# A nanobody against the helices of a bAvd-like protein

A helical surface that mixes greasy side chains with amides and charges poses an awkward chemical problem. A binder has to cover the nonpolar patches while compensating any polar group that it cuts off from water. The surface here belonged to a bAvd-like domain-containing protein from Desulfobacterales, and the binder was a nanobody.

The target, possibly one domain of the full protein: MAKYEHLPIYKKAFELNVYFETIVRGFSRYHKYSLGTELRTSARDAVQLIIRANNTRDKNPILLELREHLEKIKLTIRLCKEVKAFNNFNSFQVAFNLVSDISRQNEGWLKSLRLKKQ

The starting nanobody: QVQLVESGGGLAQAGGSLRLSCAASGRTFNIVTIAWFRQPPGKEREFVAAGLWSGDSTYYADSVKGRFTISRDNAKNTVYLQMNSLKPEDTAVYYCAAIALNADDPDRLDDYWGQGTQVTVSS

Backbone model:
Amino acid sequence: MAKYEHLPIYKKAFELNVYFETIVRGFSRYHKYSLGTELRTSARDAVQLIIRANNTRDKNPILLELREHLEKIKLTIRLCKEVKAFNNFNSFQVAFNLVSDISRQNEGWLKSLRLKKQ
Amino acid sequence: QVQLVESGGGLAQAGGSLRLSCAASGRTFNIVTIAWFRQPPGKEREFVAAGLWSGDSTYYADSVKGRFTISRDNAKNTVYLQMNSLKPEDTAVYYCAAIALNADDPDRLDDYWGQGTQVTVSS
């Protein structure tokens, strides 16, 4: 088991990936290969950023990149709600809560790096 | 393809507790999300709590956070809603709901709802 697989932020981002892979299957054809692809790809990229941050000594630039990336994912999730790409009960709410939890953990990680430099 | 049956509803006094059960049967390995909703008298159905079937993530409406806990017993395919510190405004029909993959169409997700169980909280 790789070292990063025990990180709480990795576990949550992996859950997001599984969730998006599953719920995008239920998107209409029109949305599946547009917004759906964007959701799936962006969730994968978030995991890769977390792995890179774990494997890099200077983590701050990578975690700042992840912060911006997570805000993009939140926007895409809201767009999916507005155009009704989500078509099951509370799919939007689950997606948004997962990304928000990852965001809170990323901010905690950034804060810990600042305190360590003091 | 997935059947949900709620139980455990009934009458409680304010400050009391109840535990609702939702027994899932059928193709339960297809379940993605399971949730509790409630419909108070004369109001629209509202979200209470949710969890991922294959994970530890749980979510609560602000009105129940800290008082209600969603949990599950995977061996029994049963989801619970532990309701503590009950208030009269918790009076509602409580529904268990699931989002699950359709067994016959891999590109389809379906919503499944239980029949509901009445919870009444007196002052």

All structures and binding changes below are computational predictions rather than observations. Numbering runs sequentially along each chain, without an antibody scheme. Replacements were always in the binder, and each variant was built on and compared with the template, the best design up to that point.

## CDR3 along Arg25 and the Asn88 loop

The first variant combined D56E, P106R and L109T, and was far inferior by the score. Binder residues Asp56, Pro106 and Leu109 had made backbone hydrogen bonds to the target's Glu15, Arg25 and Asn88, respectively, and Leu109 had also covered Thr22, Ile23 and Gly26. The variant had no reliable placement, so its contacts could not be read.

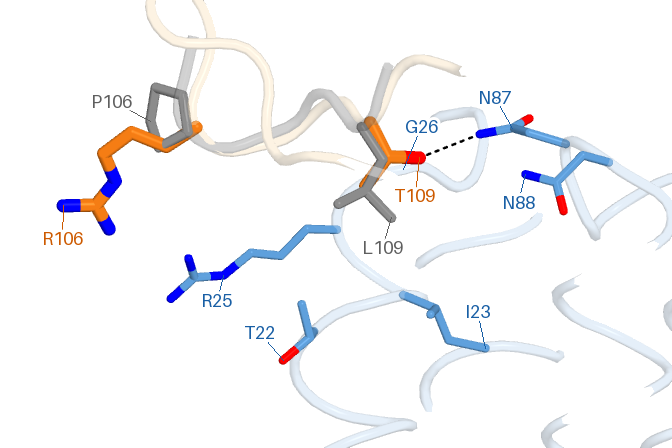
L109T and P106R near target Thr22, Ile23 and Arg25, with old side chains gray, new ones orange and target residues blue. Here and below, any dashes link polar atoms that lie close in one sampled model; the text counts only contacts that most of the models share.

With D111W, predicted affinity was much lower. Asp111 had hydrogen-bonded to the target's Asn88 and the backbone of Phe89. Tryptophan has no side-chain oxygens to accept such bonds, which may explain why no dependable complex emerged.

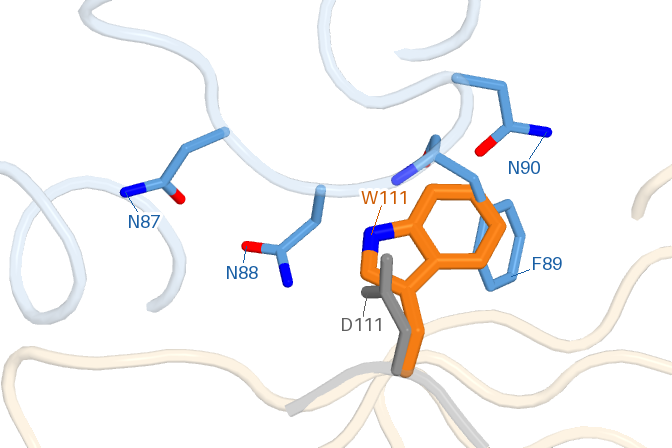
D111W overlaid on the template's pose, near target Asn88 and Phe89.

A97M, L109I and D110N together were computed to be very unfavorable. Ala97 had rested against target Phe89, while Asp110 only grazed Asn88. Methionine might have crowded the ring, but the docking was too uncertain to tell.

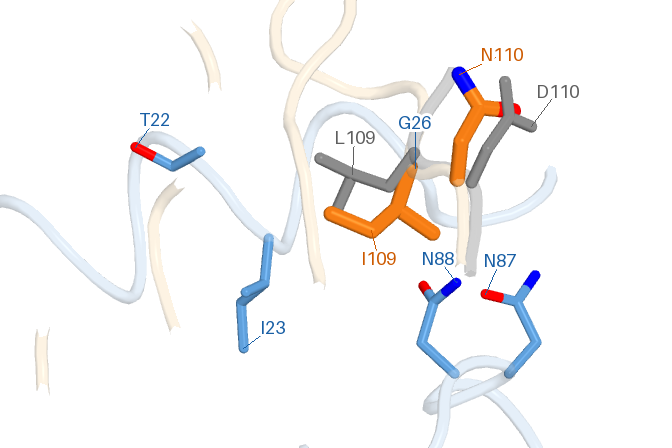
L109I and D110N overlaid on the template's pose, near target Thr22, Ile23 and Asn88.

The modelled interface deteriorated sharply with F29D, I99V and D111Y. Phe29 had no stable contact with the target, whereas Ile99 and Asp111 both lay against its Asn88 and Phe89. Shortening one and enlarging the other plausibly disturbed that fit, and the binder's position became unclear.

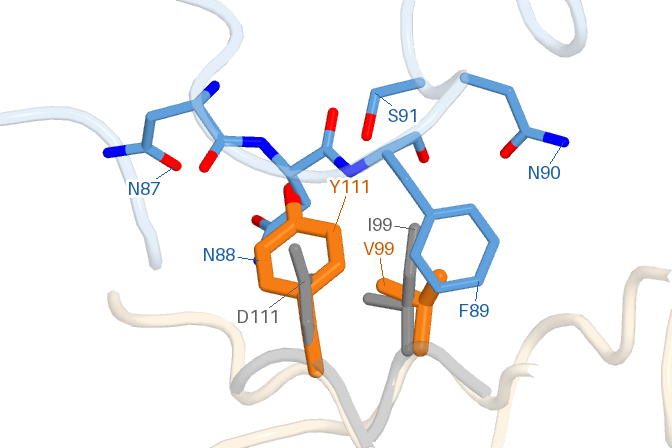
D111Y and I99V overlaid on the template's pose, near target Asn88 and Phe89.

## CDR2 and CDR3 across the helices

Combining S57D, Y59F and L101Y gave much lower predicted affinity. Ser57 had hydrogen-bonded to target Lys12 and Glu15, Tyr59 had leaned on Asn97 and Leu98, and Leu101 on Thr22 and Arg25. An aspartate beside Glu15 could be repelled, though no trustworthy structure supported that idea.

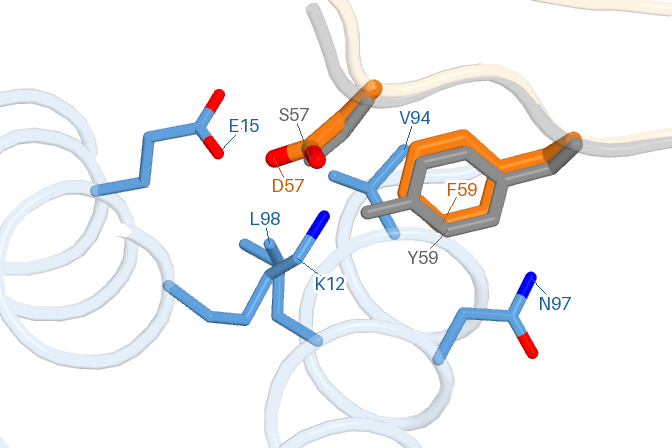
S57D and Y59F overlaid on the template's pose, near target Lys12, Glu15 and Asn97.

A variant carrying L101W, P106F and L109I was far inferior by the score. All three positions had bordered the target's Thr22 to Gly26 stretch. The added rings may have been too bulky there, but the binding geometry was unresolved.

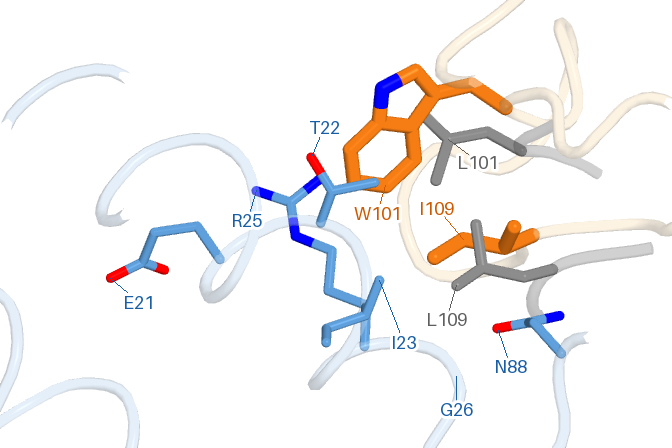
L109I and L101W near target Thr22, Ile23 and Arg25.

With Y59L, the modelled interface improved. Where tyrosine had touched target Asn97 and Leu98, leucine sat against Gln93 and Asn97. The binder's Thr58 gained a backbone hydrogen bond to Asn97 and its Phe47 reached Asn90, although Trp113 lost contact with Phe89. The smaller side chain perhaps let CDR2 settle closer to the helix. This variant became the template.

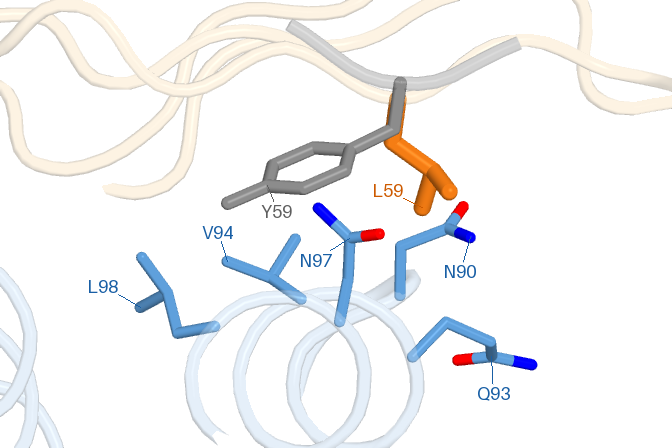
Y59L near target Gln93, Asn97 and Leu98.

P106I was computed to be strongly unfavorable, leaving the binder without a clear position. Proline had met target Arg25 through a backbone hydrogen bond, which isoleucine could in principle keep, so the contacts did not explain the result.

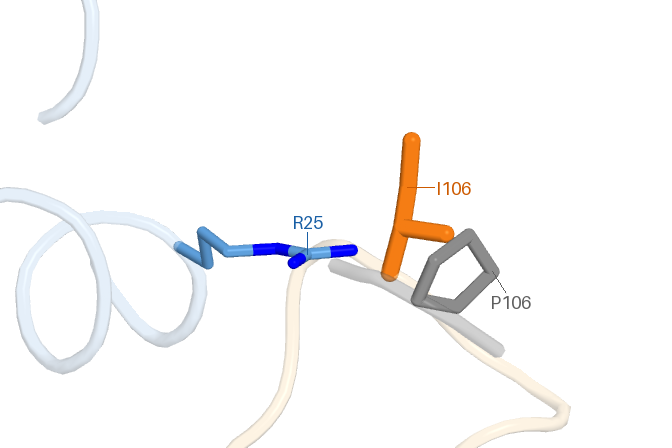
P106I overlaid on the template's pose, near target Arg25.

## Around Phe89 and Asn97

Predicted affinity was far lower for A97V, A98S and L101F. Ala97 had touched target Phe89, and Ala98 had just brushed it. Every replacement added bulk, but without a credible complex none could be singled out.

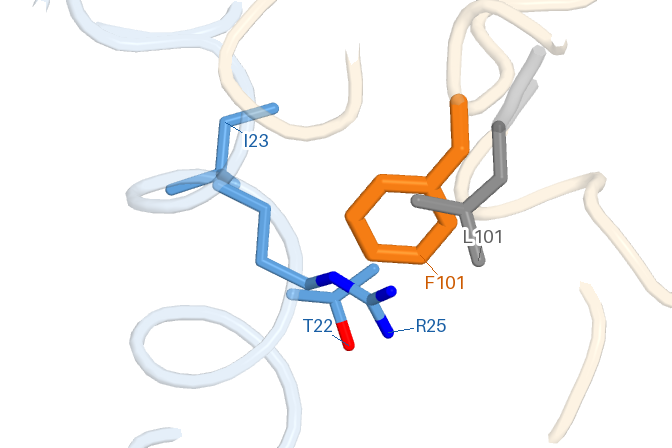
L101F overlaid on the template's pose, near target Thr22, Ile23 and Arg25.

L59Y, I99D and D111Y made the modelled interface deteriorate badly. The restored Tyr59 returned to target Asn97 and Leu98. Asp99 gave up isoleucine's contacts with Asn88 and Phe89 for faint ones nearby, and Tyr111 touched Asn88 without aspartate's hydrogen bonds. The binder's Asp56 also lost its backbone bond to Glu15. Unsatisfied polar groups probably contributed.

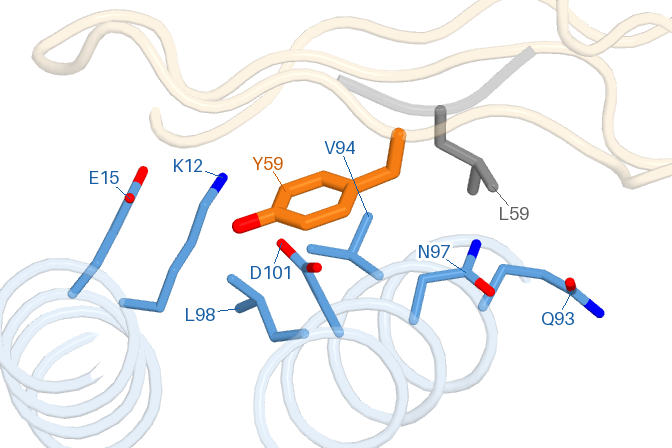
L59Y near target Gln93, Asn97 and Leu98.

The combination of G55E, A97V and D111V was far inferior by the score, and its placement was unreliable. Gly55 had skimmed target Glu15, so glutamate risked repulsion, while Val111 could not reproduce aspartate's side-chain hydrogen bonds.

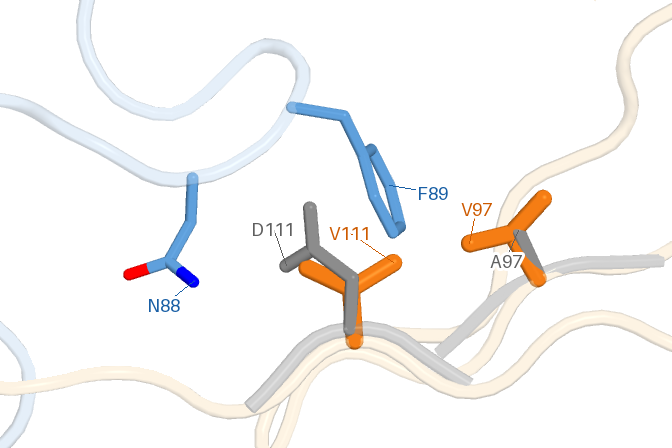
D111V and A97V overlaid on the template's pose, near target Asn88 and Phe89.

On its own, D111Y was computed to be highly unfavorable, with no convincing docking. Tyrosine's hydroxyl sits beyond a rigid ring, probably too far out to take over aspartate's bonds to the target's Asn88 loop.

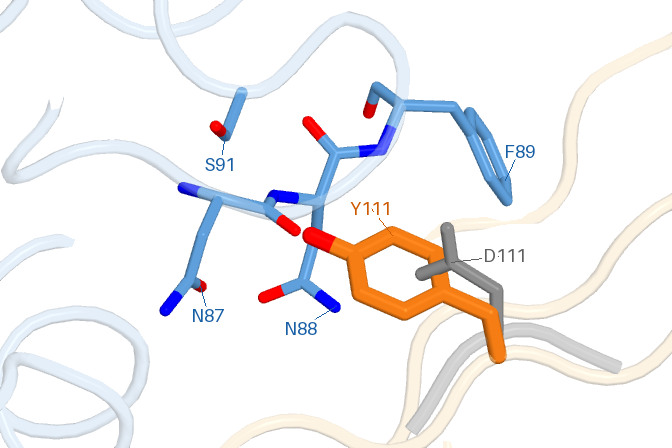
D111Y overlaid on the template's pose, near target Asn88 and Phe89.

## The Glu15 side and the Asn88 loop

G55R, D56G and L59Q brought much lower predicted affinity. Asp56 had sat near the like-charged target Glu15 while bonding to it through the backbone. Removing that acid and adding arginine looked complementary, but Leu59 also turned polar beside Gln93 and Asn97. The uncertain structure left the cause open.

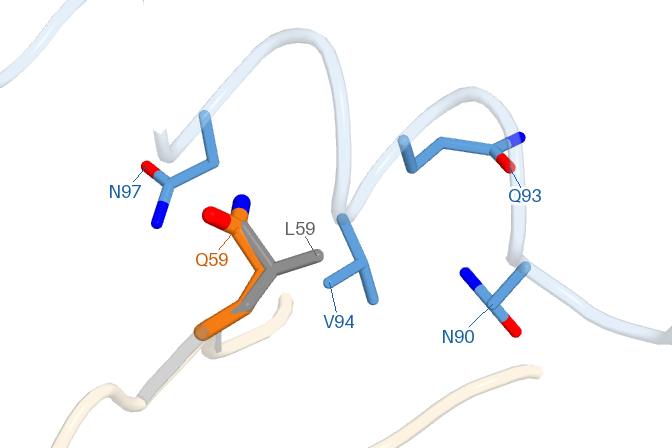
L59Q overlaid on the template's pose, near target Gln93 and Asn97.

With D111N, the modelled interface deteriorated severely and the binder had no settled position. Asparagine matches aspartate in size, but loses the charge and swaps an acceptor oxygen for a donor. The bonds to the target's Asn88 and Phe89 backbone therefore seemed to need the carboxylate itself.

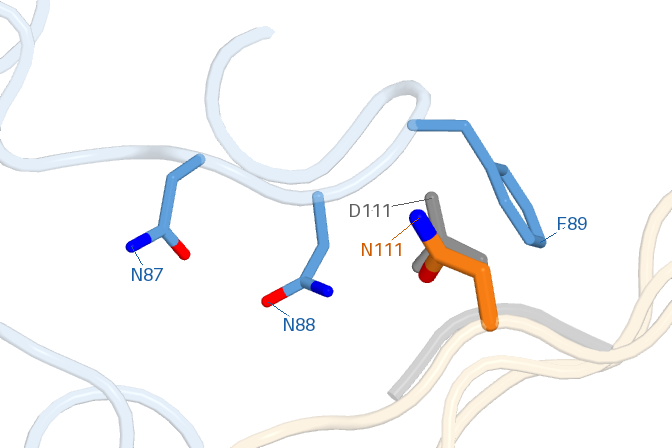
D111N overlaid on the template's pose, near target Asn88 and Phe89.

T58S, I99K and D111F were jointly far inferior by the score. Serine could in principle have kept Thr58's backbone bond to target Asn97. The other replacements put a positive charge beside Asn88 and removed the carboxylate again, and no reliable complex resulted.

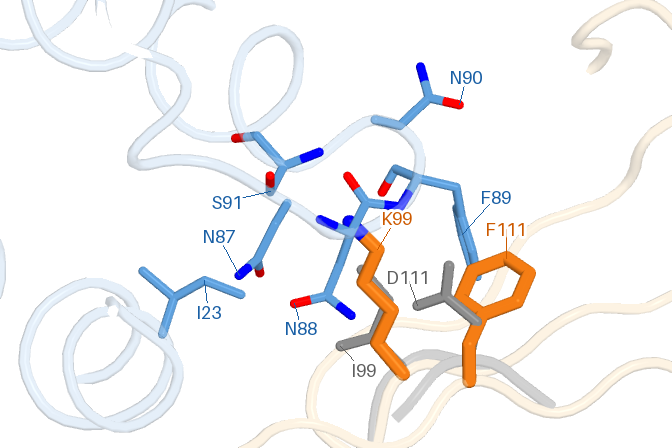
I99K and D111F overlaid on the template's pose, near target Asn88, Phe89 and Ser91.

Predicted affinity was much lower after S57N, and the docking became doubtful. Serine had hydrogen-bonded to target Lys12 and Glu15, also engaging Glu15 through its backbone. The larger amide probably could not fit the same arrangement.

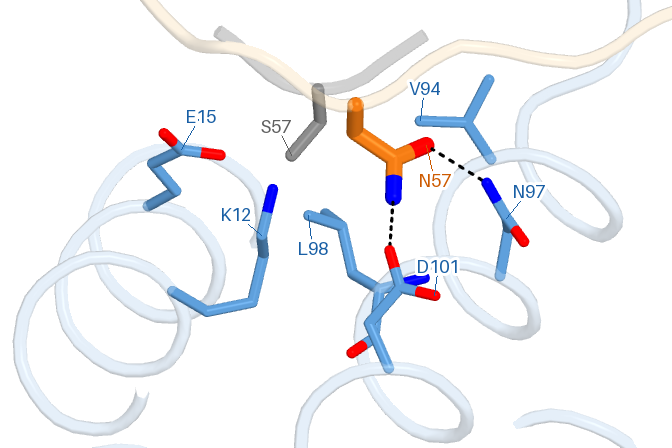
S57N overlaid on the template's pose, near target Lys12 and Glu15.

## Between Tyr19 and Ser91

I99E, P106K and L109I together were computed to be favorable. Isoleucine at 99 had simply rested on target Asn88 and Phe89, whereas Glu99 hydrogen-bonded to Tyr19, Asn88 and Ser91, including the Ser91 backbone. Lys106 only grazed Arg25, without proline's backbone bond. Ile109 covered Thr22 and Ile23, giving up leucine's contacts with Gly26 and Asn88.

The whole nanobody shifted, bringing its Phe37 against target Asn90 and Gln93 and taking its Ala35 off Phe89. The new polar network was a plausible source of the gain, though the replacements were not separated. All three were carried into the template.

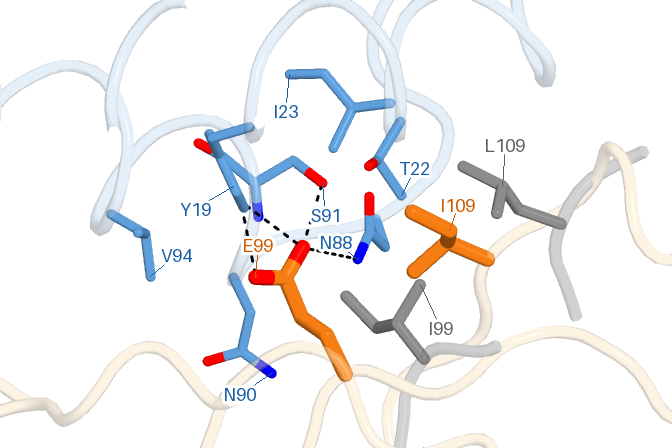
I99E and L109I near target Tyr19, Thr22, Ile23, Asn88 and Ser91.

E99D was inferior by the score. Aspartate kept the bonds to target Ser91 and added one to Asn90, but no longer bonded to Tyr19 or Asn88. The binder's Ile109 left Thr22, and its Asp107 traded contacts with Arg25 and Gly26 for a salt bridge to Lys32. With charge unchanged, glutamate's extra reach seemed to matter.

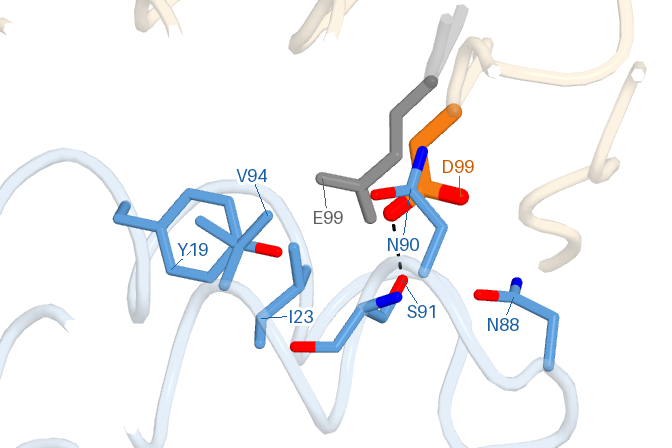
E99D near target Tyr19, Asn88, Asn90 and Ser91.

## The whole interface

The best design carried Y59L, I99E, P106K and L109I. Its predicted affinity was far higher than that of the starting nanobody, and its interface was modelled with confidence.

Its sequence: QVQLVESGGGLAQAGGSLRLSCAASGRTFNIVTIAWFRQPPGKEREFVAAGLWSGDSTLYADSVKGRFTISRDNAKNTVYLQMNSLKPEDTAVYYCAAEALNADDKDRIDDYWGQGTQVTVSS

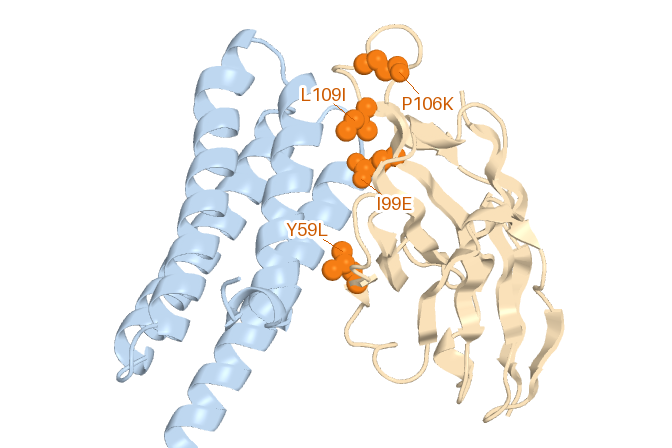
The final complex, with the target pale blue, the binder pale orange and side chains that differ from the start as orange spheres.

The predictions favored two binder carboxylates around the target's Asn88 to Ser91 stretch: a compact aspartate at 111, and a glutamate at 99 long enough to reach Tyr19. In CDR2, they favored a small hydroxyl at 57 beside target Lys12 and Glu15, and leucine over tyrosine at 59 against the Asn97 helix.

Nonpolar binder side chains covered much of the rest, with Ile109 on target Thr22 and Ile23, Val32 and Leu52 on Tyr19, and Phe37 and Trp113 on Phe89. Modelled salt bridges joined the binder's Asp62, Lys65 and Asp107 to Arg104, Asp101 and Arg25, respectively, though none was tested by replacement.

The clearest things to avoid, by these predictions, were an aromatic ring or neutral amide at 111, asparagine at 57, isoleucine at 106 and a shorter acid at 99. Added bulk at 97 or 101 appeared only in unfavorable combinations, making it a less certain warning.